# Side-chain substitutions in a minibinder against RsfS

The target is the ribosomal silencing factor RsfS from an Acidobacteriota bacterium.

Target sequence: MSADAALIADAVEDLKGIDLLVLNVRGLASFTDFLVICSGSSDRHVKAIVDGIKVKLRAANVTPLHTEGYEEGAWALIDFVDCLVNVFTPETRRFYQLERVWRDAPVLLGERAELLPEGQAVEESQTGPEDVSTGVSRA

Starting minibinder: QEEVERELEELKYEFRKRYRKITSEFIKSGDKGPDAREKLQDELAELFKSNREKVEEILKKAQ

In silico complex, binder last:
Amino acid sequence: MSADAALIADAVEDLKGIDLLVLNVRGLASFTDFLVICSGSSDRHVKAIVDGIKVKLRAANVTPLHTEGYEEGAWALIDFVDCLVNVFTPETRRFYQLERVWRDAPVLLGERAELLPEGQAVEESQTGPEDVSTGVSRA
Amino acid sequence: QEEVERELEELKYEFRKRYRKITSEFIKSGDKGPDAREKLQDELAELFKSNREKVEEILKKAQ
């Protein structure tokens, strides 16, 4: 895991980010090396995590190329070139399940969230439908 | 060799910009309609496939 990804992970932990996941995406995509995903408990917490990440990396002379979604705080993206950082509220993270796009990437830190089956297991909110074409096994 | 490295670097920049453009559509709109998750995931999967194909084309020229 690169030094930048480690600093990002440290910043997320310092700011009490939730469910940190760091994936090695080399070999699946050529345009970045690591994907970092975590949650903040509110839009304000998401903004604080983004701020803390930027402060920690700037102290190491690393600045992001691009930041998006900061003001709304539902899904903030920070592009550090070799690291793409995604900070979500929990509702938005569960809705998009961005981790599913990267299911073949090795996990370097954290654990993948268990994805909910379609249908019935959730007490309160149902997410949008998903086309479940079968599947069976893919072990 | 230098040409291949330059082409790969240009491709890296192009595809990172395309990744951001795809995710930006969902970040800005906040679209949580019934098809939004699948649309995002399909667009990203197509991006990754195209990225791999173009990388392989560039590397083939270096052989």

All structures and binding outcomes described here are computational predictions, and none comes from an assay.

## Variant 1: Pro34→Met

Pro34→Met, in the loop between the binder's two helices, was predicted to diminish binding. Neither residue kept a steady contact with the target, and the binder's Lys32 even gained one with target Tyr96, so the contacts did not explain the loss. Proline restricts the backbone and may have helped hold the loop in shape. The starting design remained the current lead.

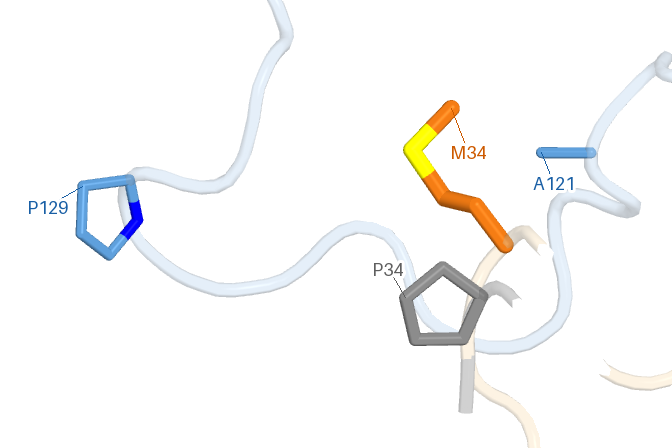
Pro34→Met near target Ala121 and Pro129, with the old side chain in gray, the new one in orange and target residues in blue. Only one of the repeated predictions is pictured each time, with dashes for its possible hydrogen bonds; the text goes by what most predictions agree on, which may be fewer bonds.

## Variant 2: Phe26→Ile

Predicted affinity held level with Phe26→Ile, in the binder's first helix. Phenylalanine had rested against target Tyr96. Isoleucine did the same and also formed a hydrogen bond to that residue through its backbone. An aromatic ring seemed unnecessary here, but the substitution offered no advantage and was not kept.

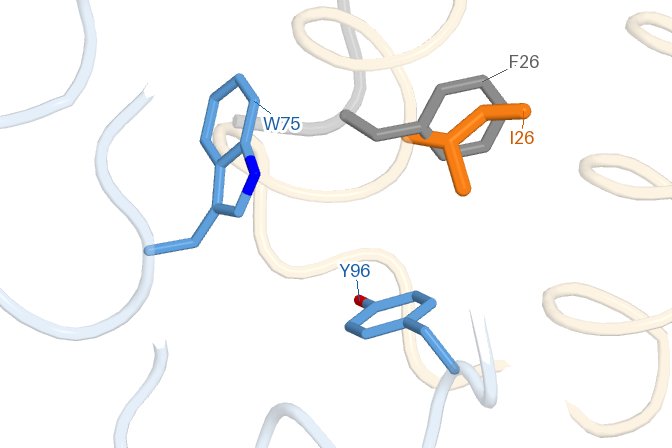
Phe26→Ile beside target Trp75 and Tyr96.

## Variant 3: Arg37→Ala

Arg37→Ala, in the second helix, left predicted binding about the same. Arginine had donated a hydrogen bond to the backbone of target Phe95 and lain against Phe95, Tyr96 and Gln97. Alanine kept only the contacts with the two aromatic residues. The lost bond may have been worth little, as is common where water can take a partner's place. The current lead kept its arginine.

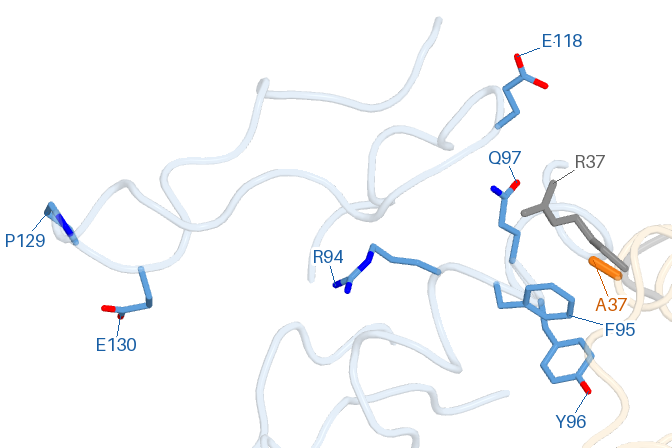
Arg37→Ala with target Phe95, Tyr96 and Gln97.

## Variant 4: Tyr19→Val

With Tyr19→Val in the first helix, predicted affinity fell. Tyrosine had spanned target Phe31, in a loop, and Leu84, on a strand, whereas valine reached only Phe31. The binder's Leu47 also lost touch with Phe31, although its Lys12 gained a contact with target Ser30. The short side chain probably left this hydrophobic patch underfilled, and tyrosine stayed.

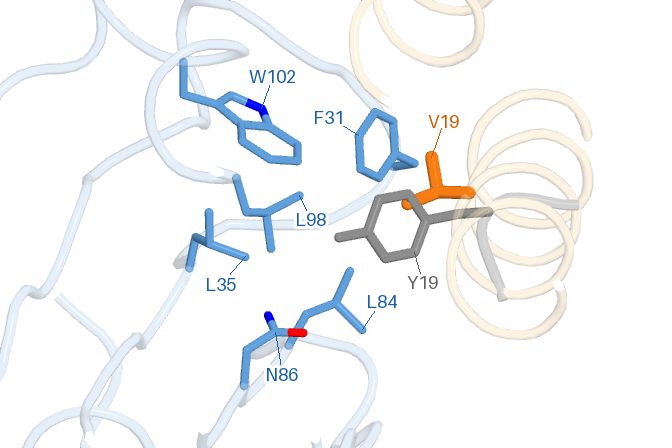
Tyr19→Val among target Phe31, Leu35, Leu84 and Trp102.

## Variant 5: Leu44→Phe

Predicted binding was weaker after Leu44→Phe, in the second helix. Leucine had touched target Val101, and phenylalanine reached Leu98 as well. Elsewhere, the binder's Tyr19 gained a hydrogen bond to target Asn86, while its Arg37 lost contact with Tyr96. These contacts gave no clear reason for the decline, though the ring may have been too bulky to sit comfortably. Leucine was retained.

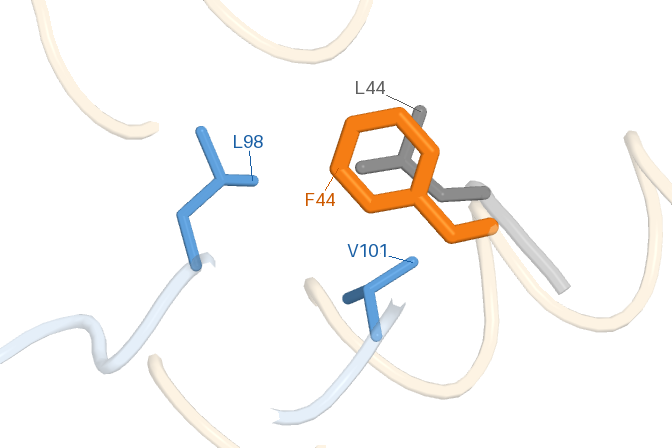
Leu44→Phe facing target Leu98 and Val101.

## Variant 6: Phe48→Leu

Phe48→Leu, one turn further along the second helix, was predicted to boost binding. Phenylalanine had contacted target Phe31, Val101 and Trp102. Leucine gave up Val101 but stayed against both aromatic residues. A smaller, more flexible hydrophobic side chain may have fitted between them more easily, a reminder that touching more residues need not mean a better fit. This variant became the current lead.

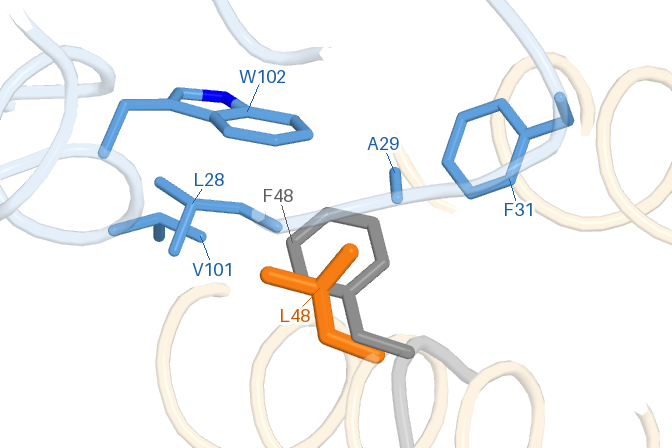
Phe48→Leu with target Phe31, Val101 and Trp102.

## Variant 7: Phe15→Lys

Predicted affinity fell sharply with Phe15→Lys, in the first helix. Both side chains touched target Phe31, but lysine replaced an aromatic ring with a flexible chain ending in a charge, probably a poor partner for this nonpolar surface. The binder's Asn51 also lost its hydrogen bond to the backbone of target Ser30. The substitution was dropped.

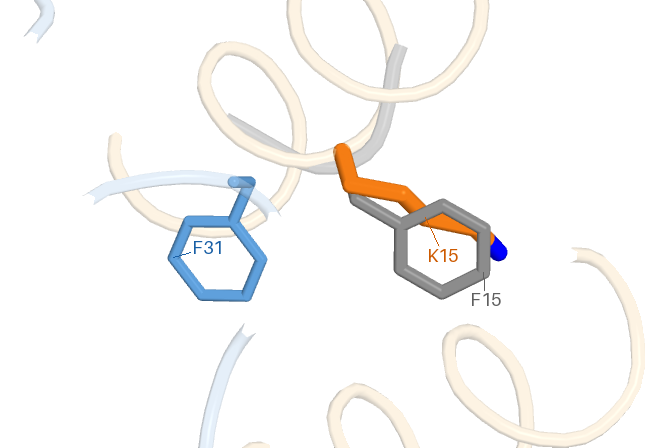
Phe15→Lys next to target Phe31.

## Variant 8: Asp31→Gln

Asp31→Gln, in the binder's loop, made no appreciable difference to predicted binding. Both residues formed a hydrogen bond to target Tyr96 through their own backbone. Because that bond did not involve the side chain, it could plausibly survive a change of length and charge. The current lead kept aspartate.

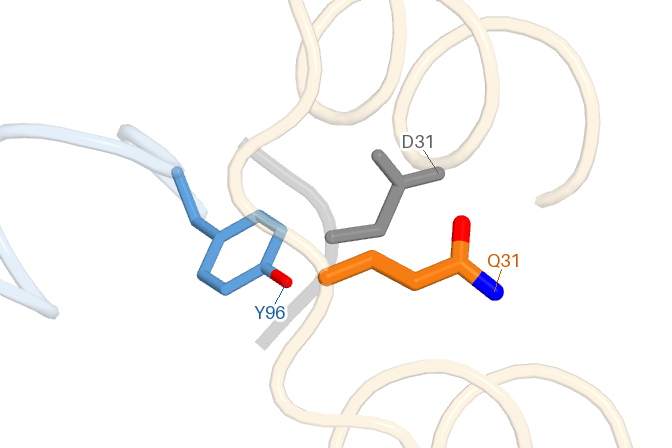
Asp31→Gln beside target Tyr96.

## Variant 9: Lys32→Arg

At the next loop position, Lys32→Arg came out even in the prediction. In the current lead, lysine lay against target Phe95. Arginine kept that contact, reached Tyr96 and formed a hydrogen bond to Thr92. These additions may have been offset by the cost of holding a long, flexible side chain still, and arginine was not adopted.

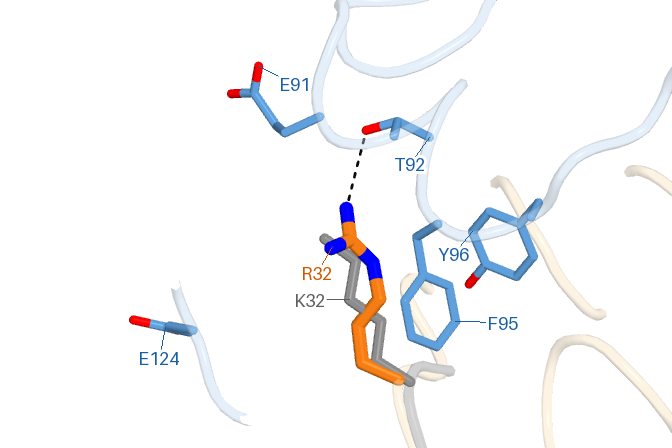
Lys32→Arg near target Thr92, Phe95 and Tyr96.

## Variant 10: Lys28→Arg

Predicted affinity was essentially unchanged by Lys28→Arg, near the end of the first helix. Lysine had contacted target Glu68, Gly69, Glu72 and Trp75, forming a salt bridge with Glu68. Arginine preserved all of this and added a salt bridge to Glu72. Either positive residue appeared to suit this acidic patch, with the extra pairing adding little, so lysine stayed.

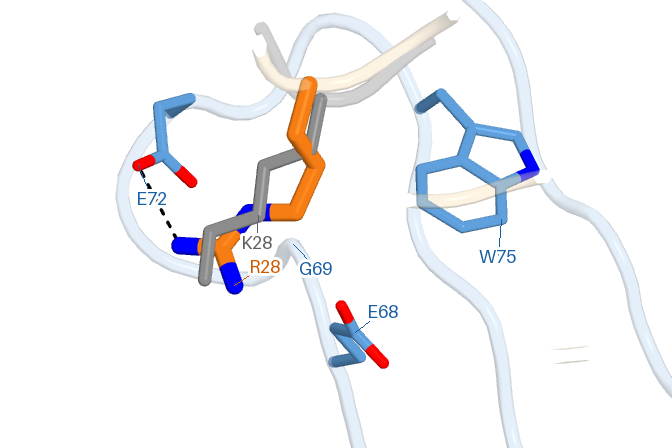
Lys28→Arg with target Glu68, Gly69, Glu72 and Trp75.

## Variant 11: Lys32→Asp

Reversing a charge in the loop with Lys32→Asp left predicted binding much as it was. Aspartate only grazed target Phe95, where lysine had made steady contact. The binder's Phe26 traded its backbone hydrogen bond to target Tyr96 for a packing contact, and its Leu40 gained target Trp75, while its Arg16 and Arg20 lost target Leu84 and Leu77, respectively. With lysine, arginine and aspartate all faring alike, this side chain seemed to contribute little. The current lead was unchanged.

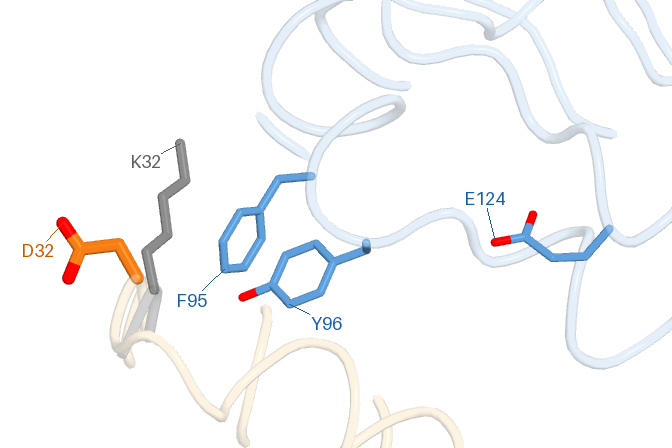
Lys32→Asp near target Phe95 and Tyr96.

## Variant 12: Leu48→Gln

Leu48→Gln, in the second helix, came out far behind in the prediction. Leucine had touched both Phe31 and Trp102 of the target, but glutamine kept only Trp102. The two side chains are similar in size, so polarity was the likely problem: an amide gives up water without good compensation among aromatic rings. Together with the earlier phenylalanine result, this suggested a site that prefers a medium-sized hydrophobic residue. Leucine remained.

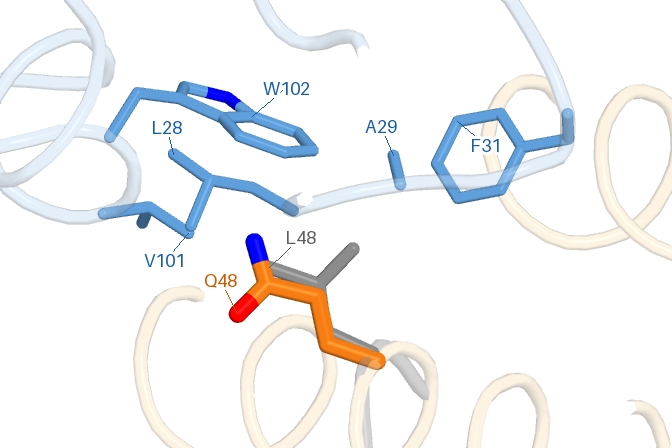
Leu48→Gln with target Phe31, Val101 and Trp102.

## Variant 13: Gly33→Pro

Predicted affinity rose with Gly33→Pro, in the binder's loop. Glycine had only brushed target Phe95, and proline made similarly faint contact with Phe95 and Tyr96. Its neighbors, however, gained contacts with the target helix: Lys32 with Thr92, Ala36 with Tyr96, and Arg37 with Phe95. Proline may have stiffened the loop in a shape that presented these residues well. This variant became the current lead, carrying Leu48 forward too.

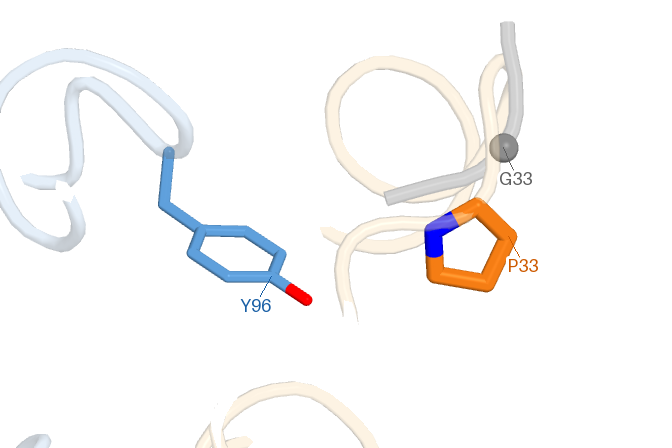
Gly33→Pro beside target Tyr96.

## Variant 14: Phe15→Lys

Made again, now alongside Pro33, Phe15→Lys gave weaker predicted binding than the current lead. Lysine still touched target Phe31, as phenylalanine had. The binder's Asn51 lost contact with Phe31, while its Leu47 gained one and its Leu48 reached target Ala29. The penalty was milder than before, but its direction again suggested that Phe31 favors a nonpolar neighbor here. Phenylalanine was kept.

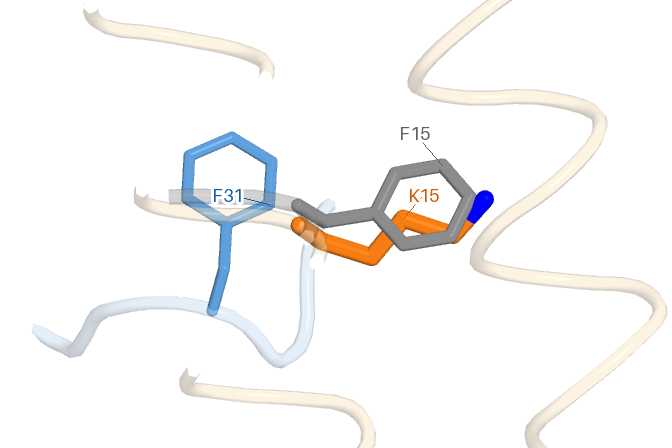
Phe15→Lys facing target Phe31.

## Variant 15: Tyr19→Val

Repeated with Leu48 and Pro33 in place, Tyr19→Val was predicted to diminish binding greatly. Tyrosine now touched target Trp102 as well as Phe31 and Leu84, yet valine again reached only Phe31. The binder's Arg16 also lost its hydrogen bond to the Phe31 backbone and its contacts with Phe31 and Leu84.

Gains elsewhere, including a salt bridge from binder Lys12 to target Asp82, did not compensate. The wider reach of tyrosine in this design may explain why removing it cost more than before, and it stayed.

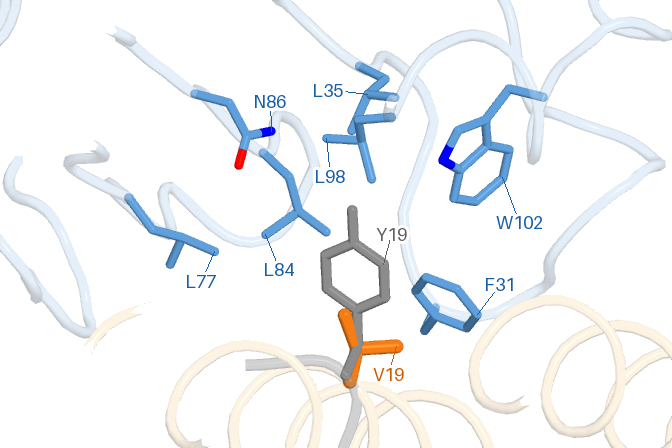
Tyr19→Val surrounded by target Phe31, Leu84, Leu98 and Trp102.

## Variant 16: Glu2→Ala

Glu2→Ala, at the start of the first helix, had no discernible effect on predicted affinity. Neither side chain made lasting contact with the target, and both suit a helix, which probably accounts for the indifference. The substitution was not carried forward.

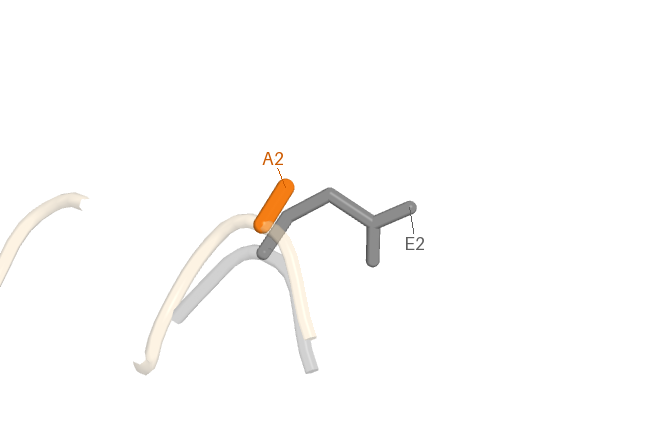
Glu2→Ala, with no target residue close enough to be drawn.

## Variant 17: Arg16→His

Predicted binding stayed about the same with Arg16→His, in the first helix. Arginine had formed a salt bridge with target Asp79 and a hydrogen bond to the Phe31 backbone, while lying against Phe31, Asp79, Val81 and Leu84. Histidine kept the backbone bond, replaced the salt bridge with a hydrogen bond and lost the packing against Phe31.

Elsewhere, binder Lys12 gained a salt bridge to target Asp82 and binder Tyr19 a hydrogen bond to Trp102, while contacts with target Trp75, Glu68 and Glu72 thinned. Hydrogen bonding may have been sufficient here without a full charge. The current lead kept arginine.

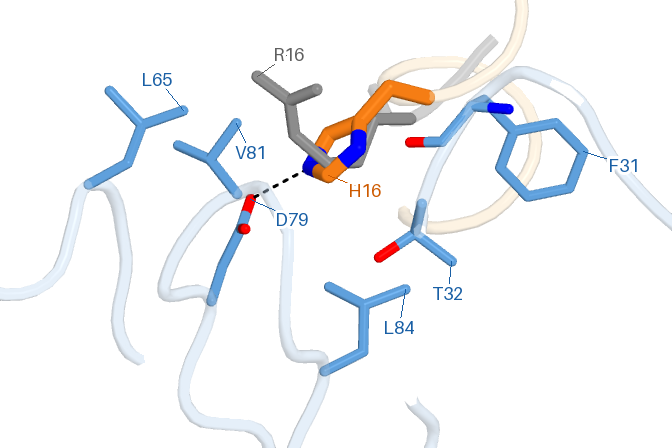
Arg16→His with target Phe31, Asp79, Val81 and Leu84.

## The final design

The best design combined Phe48→Leu and Gly33→Pro. Its predicted binding was much stronger than that of the starting design, and its interface was modelled with confidence.

Final sequence: QEEVERELEELKYEFRKRYRKITSEFIKSGDKPPDAREKLQDELAELLKSNREKVEEILKKAQ

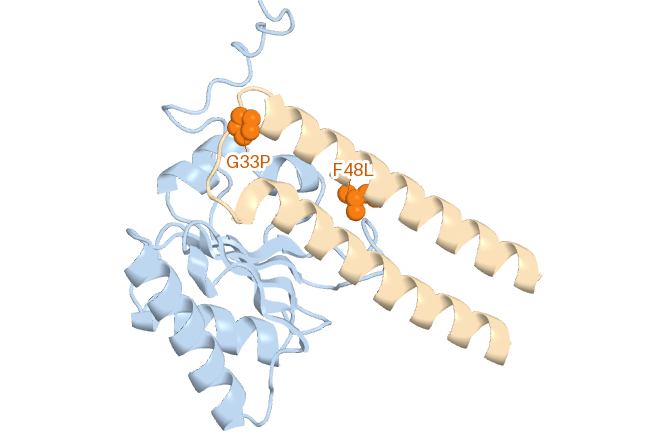
The final complex, with the target in pale blue, the binder in pale orange and the substituted side chains, Pro33 and Leu48, as orange spheres.

## What this target wants from a binder

The predictions favored a well-fitted hydrophobic cluster around target Phe31, Leu84, Val101 and Trp102. On the binder, that meant phenylalanine at position 15, the long aromatic reach of tyrosine at 19, and leucine rather than phenylalanine at 44 and 48. In the binder's loop, they favored proline at both 33 and 34, probably for its effect on backbone shape beside target Phe95 and Tyr96.

Polar positions were more forgiving. Arginine or histidine at binder position 16 served target Asp79, and lysine or arginine at 28 served Glu68. The substitutions tried at binder positions 2, 26, 31, 32 and 37 were also neutral in the predictions. Binder Arg20, Ser24, Ile27, Gln41 and Asn51 contacted the target too, but were never varied, so their importance remained untested.

The predictions argued against charged or polar side chains at positions 15 and 48, a short one at 19, extra bulk at 44 and the loss of Pro34. Extra hydrogen bonds or salt bridges at the edge of the interface brought no predicted gain in themselves.